Engineer: The target is a DUF2218 domain-containing protein from Alphaproteobacteria.

Target sequence: MPASTARVATAHGRKYMTQVAKHWSHRFPELTYDENRADVPLPGGTLTITADETGLTLMLSASDAAGLKRMQGVVVEHLNRFAFRETLVYAWIED

Starting minibinder sequence: SDEEEQEAFMKKNARELAKKKGLDPEDVLKKIKETIYEDYKEDWKDGTPEERLYIIRNVKALFQ

A model of the two together, with the target as the first chain:
Amino acid sequence: MPASTARVATAHGRKYMTQVAKHWSHRFPELTYDENRADVPLPGGTLTITADETGLTLMLSASDAAGLKRMQGVVVEHLNRFAFRETLVYAWIED
Amino acid sequence: SDEEEQEAFMKKNARELAKKKGLDPEDVLKKIKETIYEDYKEDWKDGTPEERLYIIRNVKALFQ
């Protein structure tokens, strides 16, 4: 099972996580979140987000490597839409 | 007023998108307003004109 993790440095991690989780909750009724964590089912895999005062941890798993790479792109695109005042840096590490 | 300028900005973008996509401009405007309220409420309220432009561009991407 392909998996990857990225640590994203930002002072606004909880805000962005909440925005993304709320946005996706309309499409994914099994999505759950609180102020520190979001569990997000995505087509072809799973995203877990954790947030603290220094940023976000993005944890992805998918059924295959191509799906994993596609999910990374989807997550980055959506987070960047909310983080429009800064540039987030994603350093993906395969697990 | 600033509120009237914001409304005109949203209406302009809704009309342009609706014409391009063959949609009802009133439906598009309603969807734009709902998305801003749900996803960007504080960012929009406190935003500069440039920031609101970024938000509108992100919201319009939903109609691709």
């Amino acid at each position: 099972m392909p998996a990857s993790t990225a640590r994203v440095a930002t002072a606004h991690g909880r805000k962005y996580m909440t925005q993304v989780a709320k946005h996706w909750s309309h499409r994914f009724p099994e999505l759950t979140y609180d102020e520190n964590r979001a569990d997000v089912p995505l087509p072809g895999g799973t995203l877990t987000i954790t947030a603290d005062e220094t940023g976000l941890t993005l944890m992805l798993s998918a059924s295959d490597a191509a799906g994993l790479k596609r999910m990374q792109g989807v997550v980055v695109e959506h987070l960047n839409r909310f983080a429009f005042r800064e540039t987030l840096v994603y350093a993906w590490i395969e697990d | 007023s600033d509120e009237e300028e914001q409304e005109a900005f949203m209406k302009k973008n809704a009309r342009e998108l609706a014409k391009k996509k063959g949609l009802d401009p009133e439906d598009v405007l309603k969807k734009i307003k709902e998305t801003i309220y749900e996803d960007y409420k504080e960012d929009w309220k406190d935003g500069t004109p440039e920031e609101r432009l970024y938000i509108i561009r992100n919201v319009k991407a939903l109609f691709q």

Analyst: Every structure and binding effect discussed here is computed, and none is measured.

Engineer: What does the binder swap N58K do?

Analyst: Computed binding stays about level, so the starting design remains our reference. N58, on the binder's third helix, rests against target R81 and hydrogen-bonds to its backbone. Lysine only grazes R81, and the contacts don't explain why that loss costs so little.

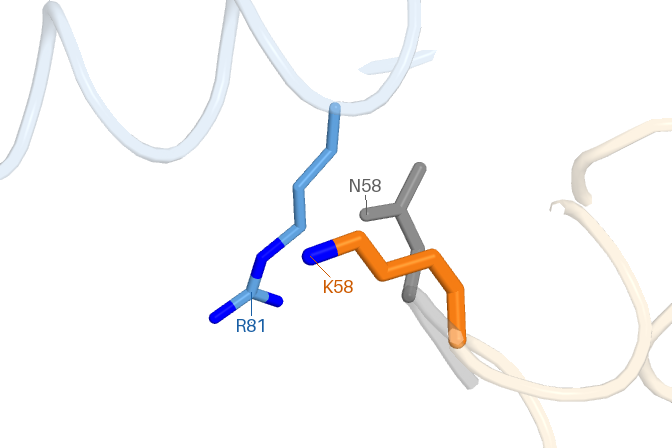
N58K beside target R81, with the old side chain in gray, the new one in orange and the target in blue. These views use one predicted model apiece and draw its polar contacts as dashes; some don't hold up in repeat predictions, and the text doesn't count them.

Engineer: What about D43M together with E51Q?

Analyst: Computed binding goes down. Binder D43, on the second helix, forms salt bridges with target K15 and R85, while binder E51, on the third, also pairs with R85. The mutant has no reliable placement on the target. Removing two negative charges from beside a positive patch is a plausible cause, though their shares can't be separated.

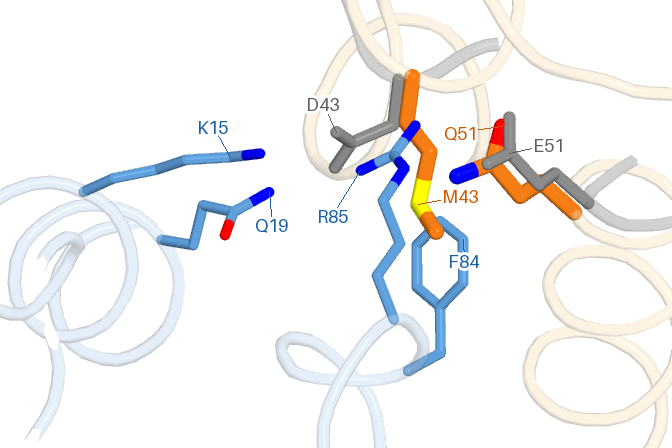
D43M and E51Q overlaid on the reference pose, with target K15, Q19, F84 and R85.

Engineer: And E38F with E51K?

Analyst: This mutant is expected to be a weaker binder. Its position is uncertain, but phenylalanine cannot make the hydrogen bond from binder E38, on the second helix, to target H26. Lysine at 51 would also bring a positive charge toward target R85. Either swap could be responsible.

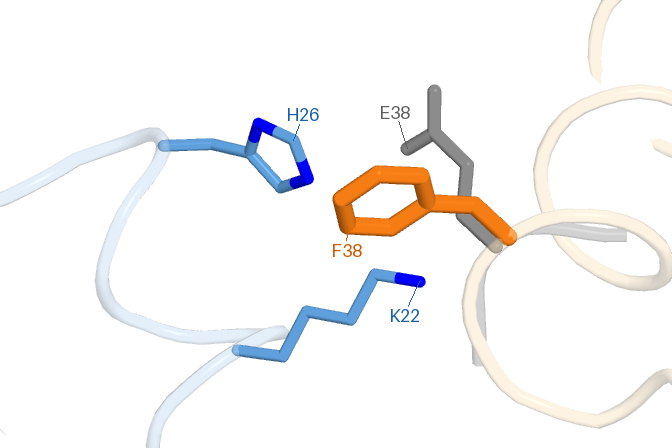
E38F overlaid on the reference pose, near target K22 and H26.

Engineer: How does N58D fare?

Analyst: Computed binding goes up sharply, and this becomes the reference. Aspartate trades asparagine's packing and backbone hydrogen bond at target R81 for a salt bridge with that arginine. Binder Y54, a helical turn away, gains a hydrogen bond to the R81 backbone. The benefit probably comes from adding a charge pair while the backbone still has a partner.

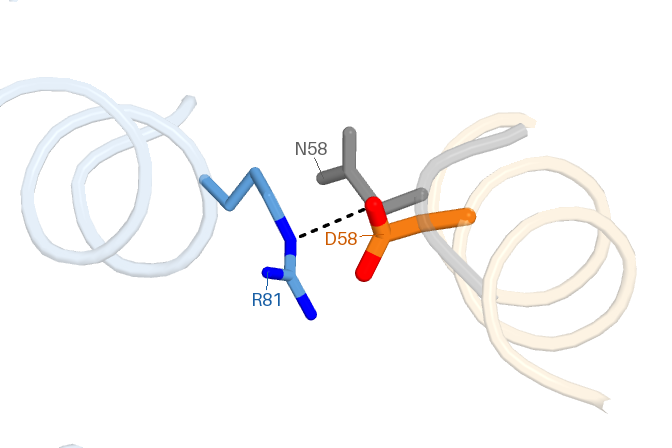
N58D beside target R81.

Engineer: What happens with E38Y and Y40Q?

Analyst: Computed binding drops steeply, and no dependable complex emerges. In the reference, binder E38 hydrogen-bonds to target H26, while binder Y40 lies against target F82 and F84 and bonds to the R81 backbone. Glutamine would give up that aromatic packing, but the swap at 38 may hurt too.

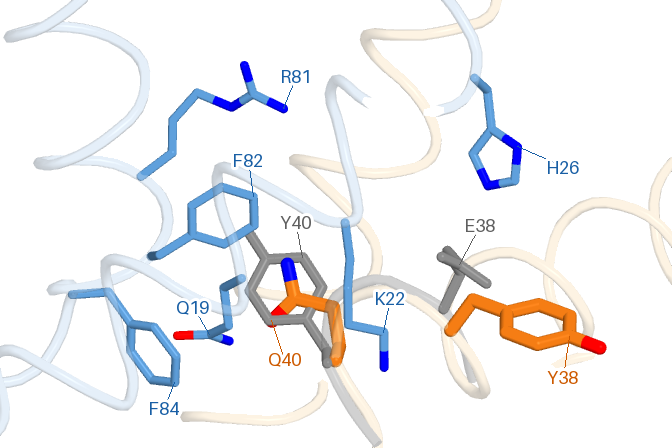
Y40Q and E38Y overlaid on the reference pose, with target Q19, K22, H26, R81, F82 and F84.

Engineer: What does D43L do by itself?

Analyst: It is expected to be a much weaker binder. Besides its salt bridges, binder D43 hydrogen-bonds to target Q19. Leucine is similarly branched but can supply neither kind of interaction. The new contacts are uncertain, yet this single swap suggests that the site needs the carboxylate.

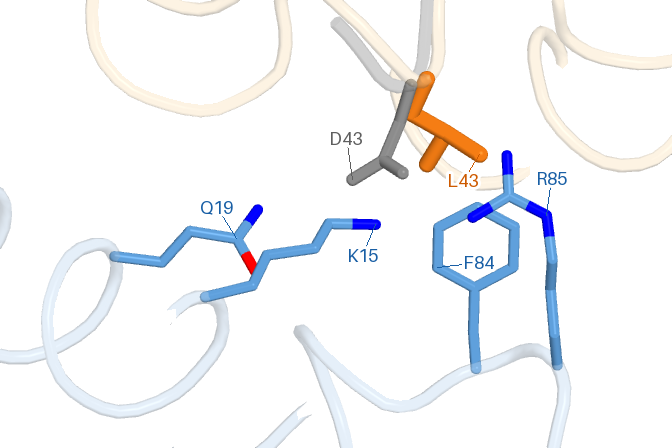
D43L overlaid on the reference pose, among target K15, Q19, F84 and R85.

Engineer: And D43W paired with L62D?

Analyst: Computed binding goes far down, with no trustworthy arrangement of the two chains. Tryptophan puts a bulky neutral ring where aspartate pairs with target K15 and R85. Binder L62, near the end of the third helix, only brushes target R81, but a charge there may carry its own cost.

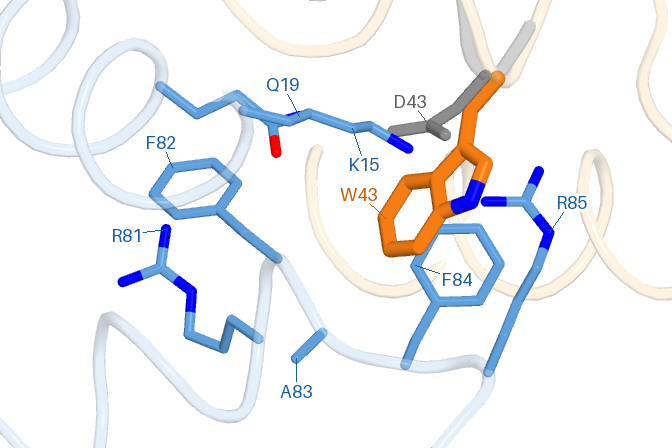
D43W overlaid on the reference pose, with target K15, Q19, R81, F82, A83, F84 and R85.

Engineer: How about Y37E with Y54I?

Analyst: The prediction is a much weaker binder. Binder position 37 has no persistent target contact before or after. Isoleucine at 54 still meets target F84 but loses tyrosine's hydrogen bond to the R81 backbone. Binder Y40 loses its bond to that backbone too, and the D58 salt bridge disappears. The pair seems to loosen the whole hold on R81.

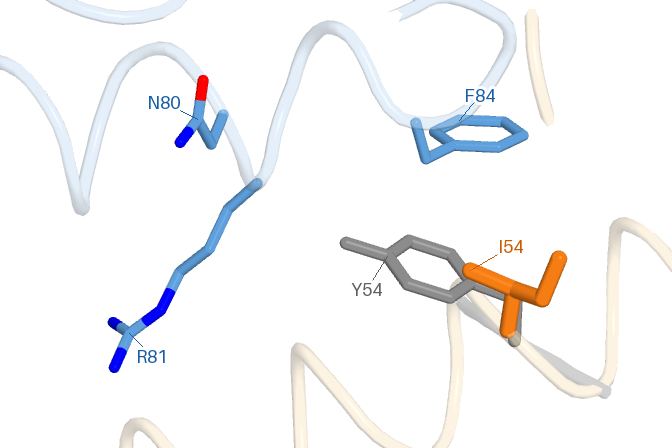
Y54I with target N80, R81 and F84.

Engineer: What comes of I55L?

Analyst: Computed binding falls a long way. Binder I55, on the third helix, sits against target F84, and the leucine mutant can't be placed with confidence. Both side chains are hydrophobic and equal in size, so the fit against that ring may depend on where the side chain branches.

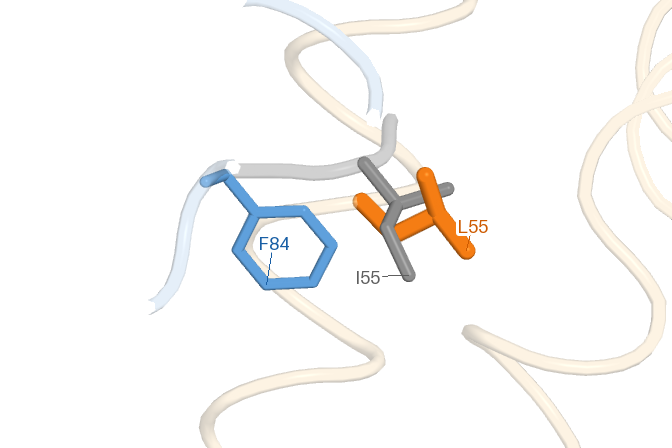
I55L overlaid on the reference pose, beside target F84.

Engineer: And Y54R?

Analyst: That mutant is expected to bind far more weakly, and its contacts are unresolved. The binder's tyrosine touches target F84 and bonds to the R81 backbone. Arginine removes the ring and would place a positive charge near R81, which may repel it.

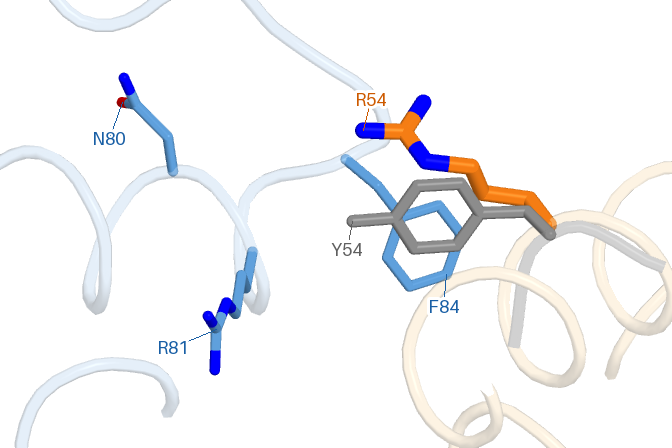
Y54R with target N80, R81 and F84.

Engineer: What about Y54F?

Analyst: Computed binding goes down. Phenylalanine preserves the contact with target F84 but lacks the hydroxyl that reaches the R81 backbone. That hydrogen bond appears useful in this reference, which still carries only N58D.

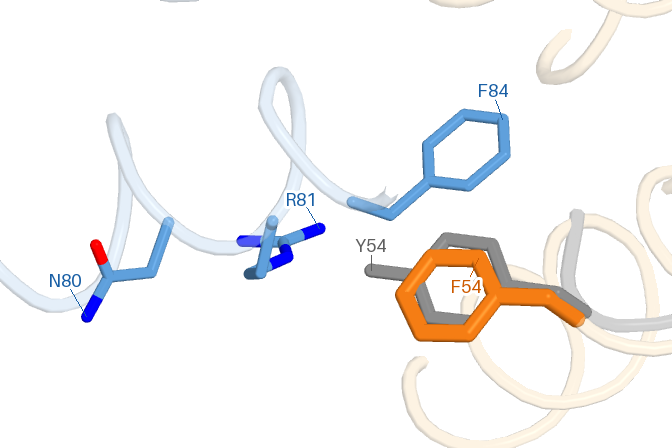
Y54F with target N80, R81 and F84.

Engineer: What do D39L and D58N do together?

Analyst: Computed binding goes up, making this the reference. At binder position 39, on the second helix, leucine gives up a hydrogen bond to target H23. It keeps the backbone bond to Q19 and the packing against H23 and F82, and now reaches K22. Binder N58 resumes its original contacts with target R81 in place of the salt bridge, and binder Y54 loses its bond there. Elsewhere, binder A61 meets target R81, binder L62 meets target H23, and binder D43 adds a backbone hydrogen bond with target R85.

With 58 restored, only D39L separates this mutant from the start, so it accounts for the predicted gain over that design. This patch probably suits a compact hydrophobic group better than a charge.

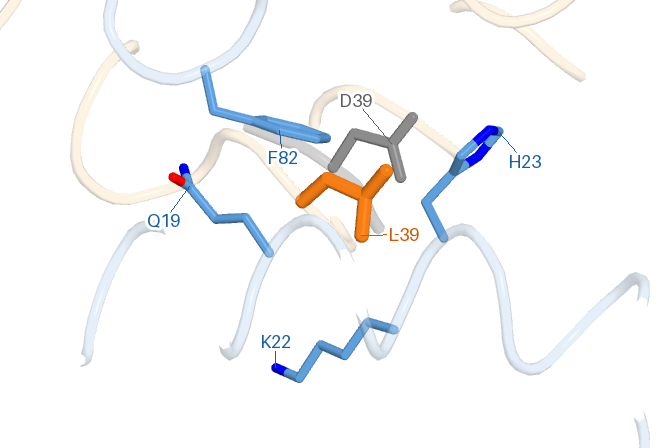
D39L among target Q19, K22, H23 and F82.

Engineer: How does E38A with G47W turn out?

Analyst: A much weaker binder is expected, with no well-defined placement. Alanine can't reproduce binder E38's hydrogen bond to target H26 and offers less surface to it. Binder G47 lies in a loop that skims target R85, where tryptophan might crowd the target or strain the turn. Neither swap can be singled out.

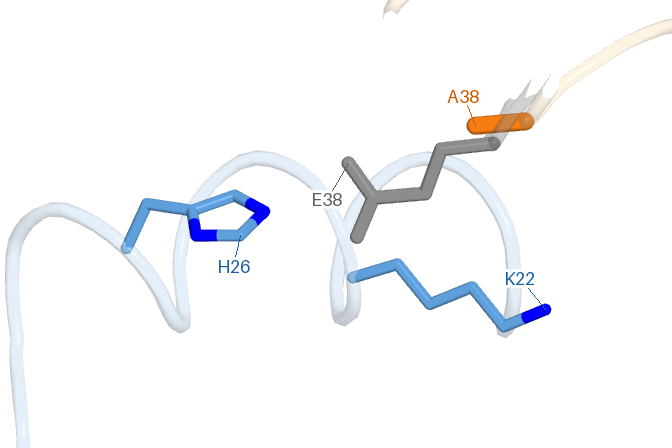
E38A overlaid on the reference pose, near target K22 and H26.

Engineer: And Y37E combined with F63L?

Analyst: This is expected to be a stronger binder, and both swaps enter the reference. Binder position 37, on the second helix, still makes no lasting target contact. Binder F63, near the chain's end, lightly touches target H23 and R27, whereas leucine has no steady partner there. The contacts don't explain the gain.

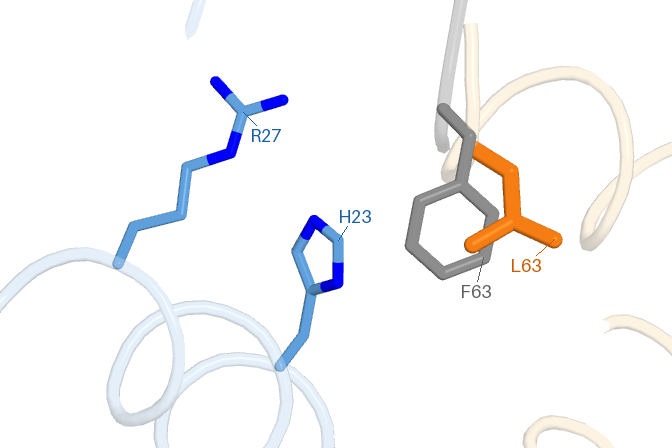
F63L with target H23 and R27.

Engineer: What does K30E do?

Analyst: Computed binding is essentially unchanged, so the reference keeps K30. Neither side chain at this site on the binder's second helix engages the target consistently, which may be why reversing the charge matters little.

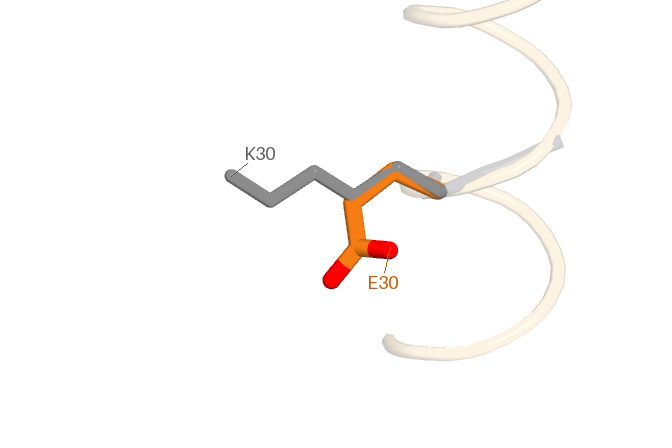
K30E on the binder, with no target residue near enough to draw.

Engineer: What about Y54T?

Analyst: Computed binding rises, and the reference takes on T54. By now binder Y54 has no hydrogen bond to target R81 and only marginal contact with F84, while threonine settles against that ring. Fit to F84 may therefore matter more here. The earlier swaps at 54 come from a reference with D58, where tyrosine has a hydrogen bond to lose.

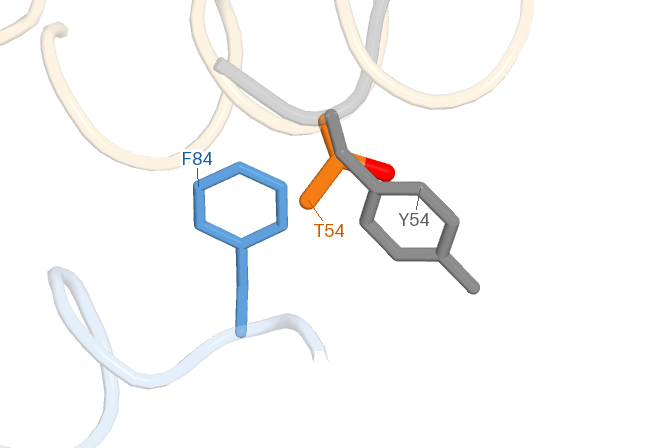
Y54T beside target F84.

Engineer: And L39Y?

Analyst: Computed binding goes down heavily. Tyrosine retains the contacts with target Q19, K22 and H23 and adds a hydrogen bond to H26, but loses F82. Binder E38 gains a backbone hydrogen bond with target K22 and stops resting against H26. The new polar bonds apparently don't repay the lost packing.

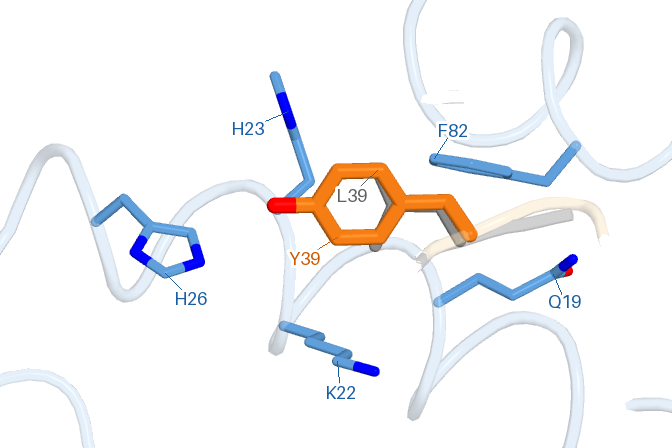
L39Y among target Q19, K22, H23, H26 and F82.

Engineer: How does N58Y fare?

Analyst: It is expected to be a far weaker binder. Asparagine's packing and hydrogen bond at target R81 vanish, tyrosine finds no stable contact, and the binder shifts on the target. The ring may be too bulky for the original arrangement.

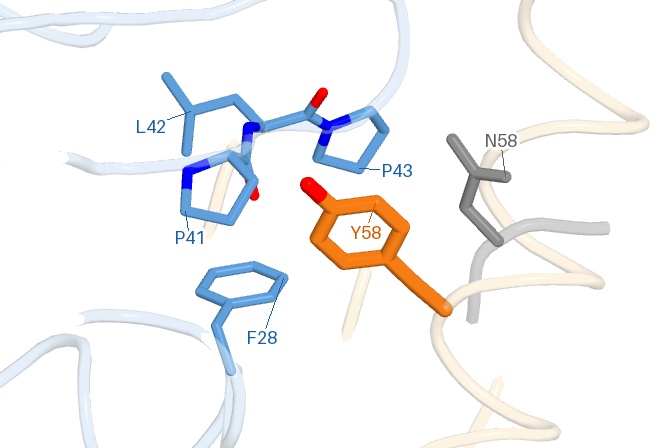
N58Y with the reference binder overlaid on the mutant's pose, showing target F28, P41, L42 and P43.

Engineer: What happens with D43L and L62I?

Analyst: Computed binding falls substantially. Leucine at 43 touches target F84 and R85, but aspartate's salt bridges and hydrogen bonds are gone. Isoleucine at 62 keeps target H23 and F82 while losing R81, and binder E51 no longer lies against target R85. The result agrees with D43L alone, though L62I may contribute.

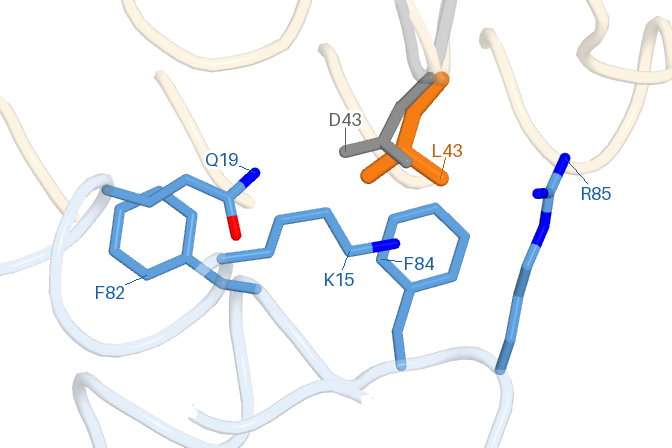
D43L with target K15, Q19, F82, F84 and R85.

Engineer: Which design comes out best overall?

Analyst: The reference carrying Y37E, D39L, Y54T and F63L. It is expected to be a much stronger binder than the start, and its interface is predicted with confidence.

Final sequence: SDEEEQEAFMKKNARELAKKKGLDPEDVLKKIKETIEELYKEDWKDGTPEERLTIIRNVKALLQ

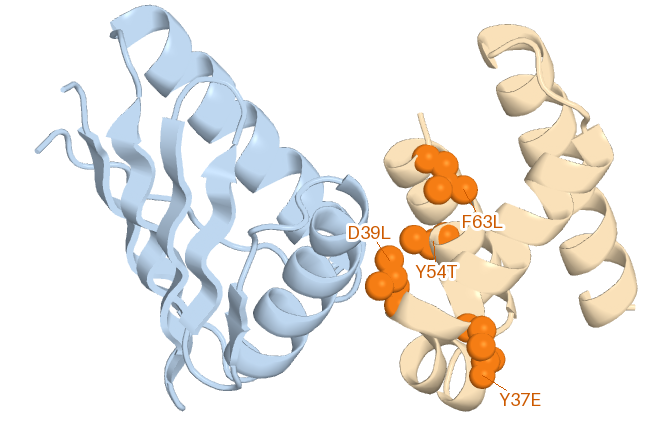
The final complex, with the target in pale blue, the binder in pale orange and side chains that differ from the start as orange spheres.

Engineer: So what does this target want from a binder?

Analyst: The predictions favor acidic side chains facing its positive patch: binder D43 for target K15 and R85, supported by binder E51. They also favor close packing around target F82 and F84. That means leucine at binder position 39, tyrosine at 40, isoleucine at 55 and, in the final setting, threonine at 54, with L62 covering target H23, R81 and F82. Binder E38 supplies a hydrogen bond to target H26. The evidence for 38, 40, 51 and 62 is less direct, since they change only in pairs.

At binder position 58, a short polar side chain suits target R81. The final design has asparagine, while aspartate is favored in the starting background and is untested alongside L39.

The predictions argue against hydrophobic replacements for D43, tyrosine at 39 or 58, arginine at 54 and leucine at 55. They also suggest judging position 54 together with its neighbors, because its role changes with theirs.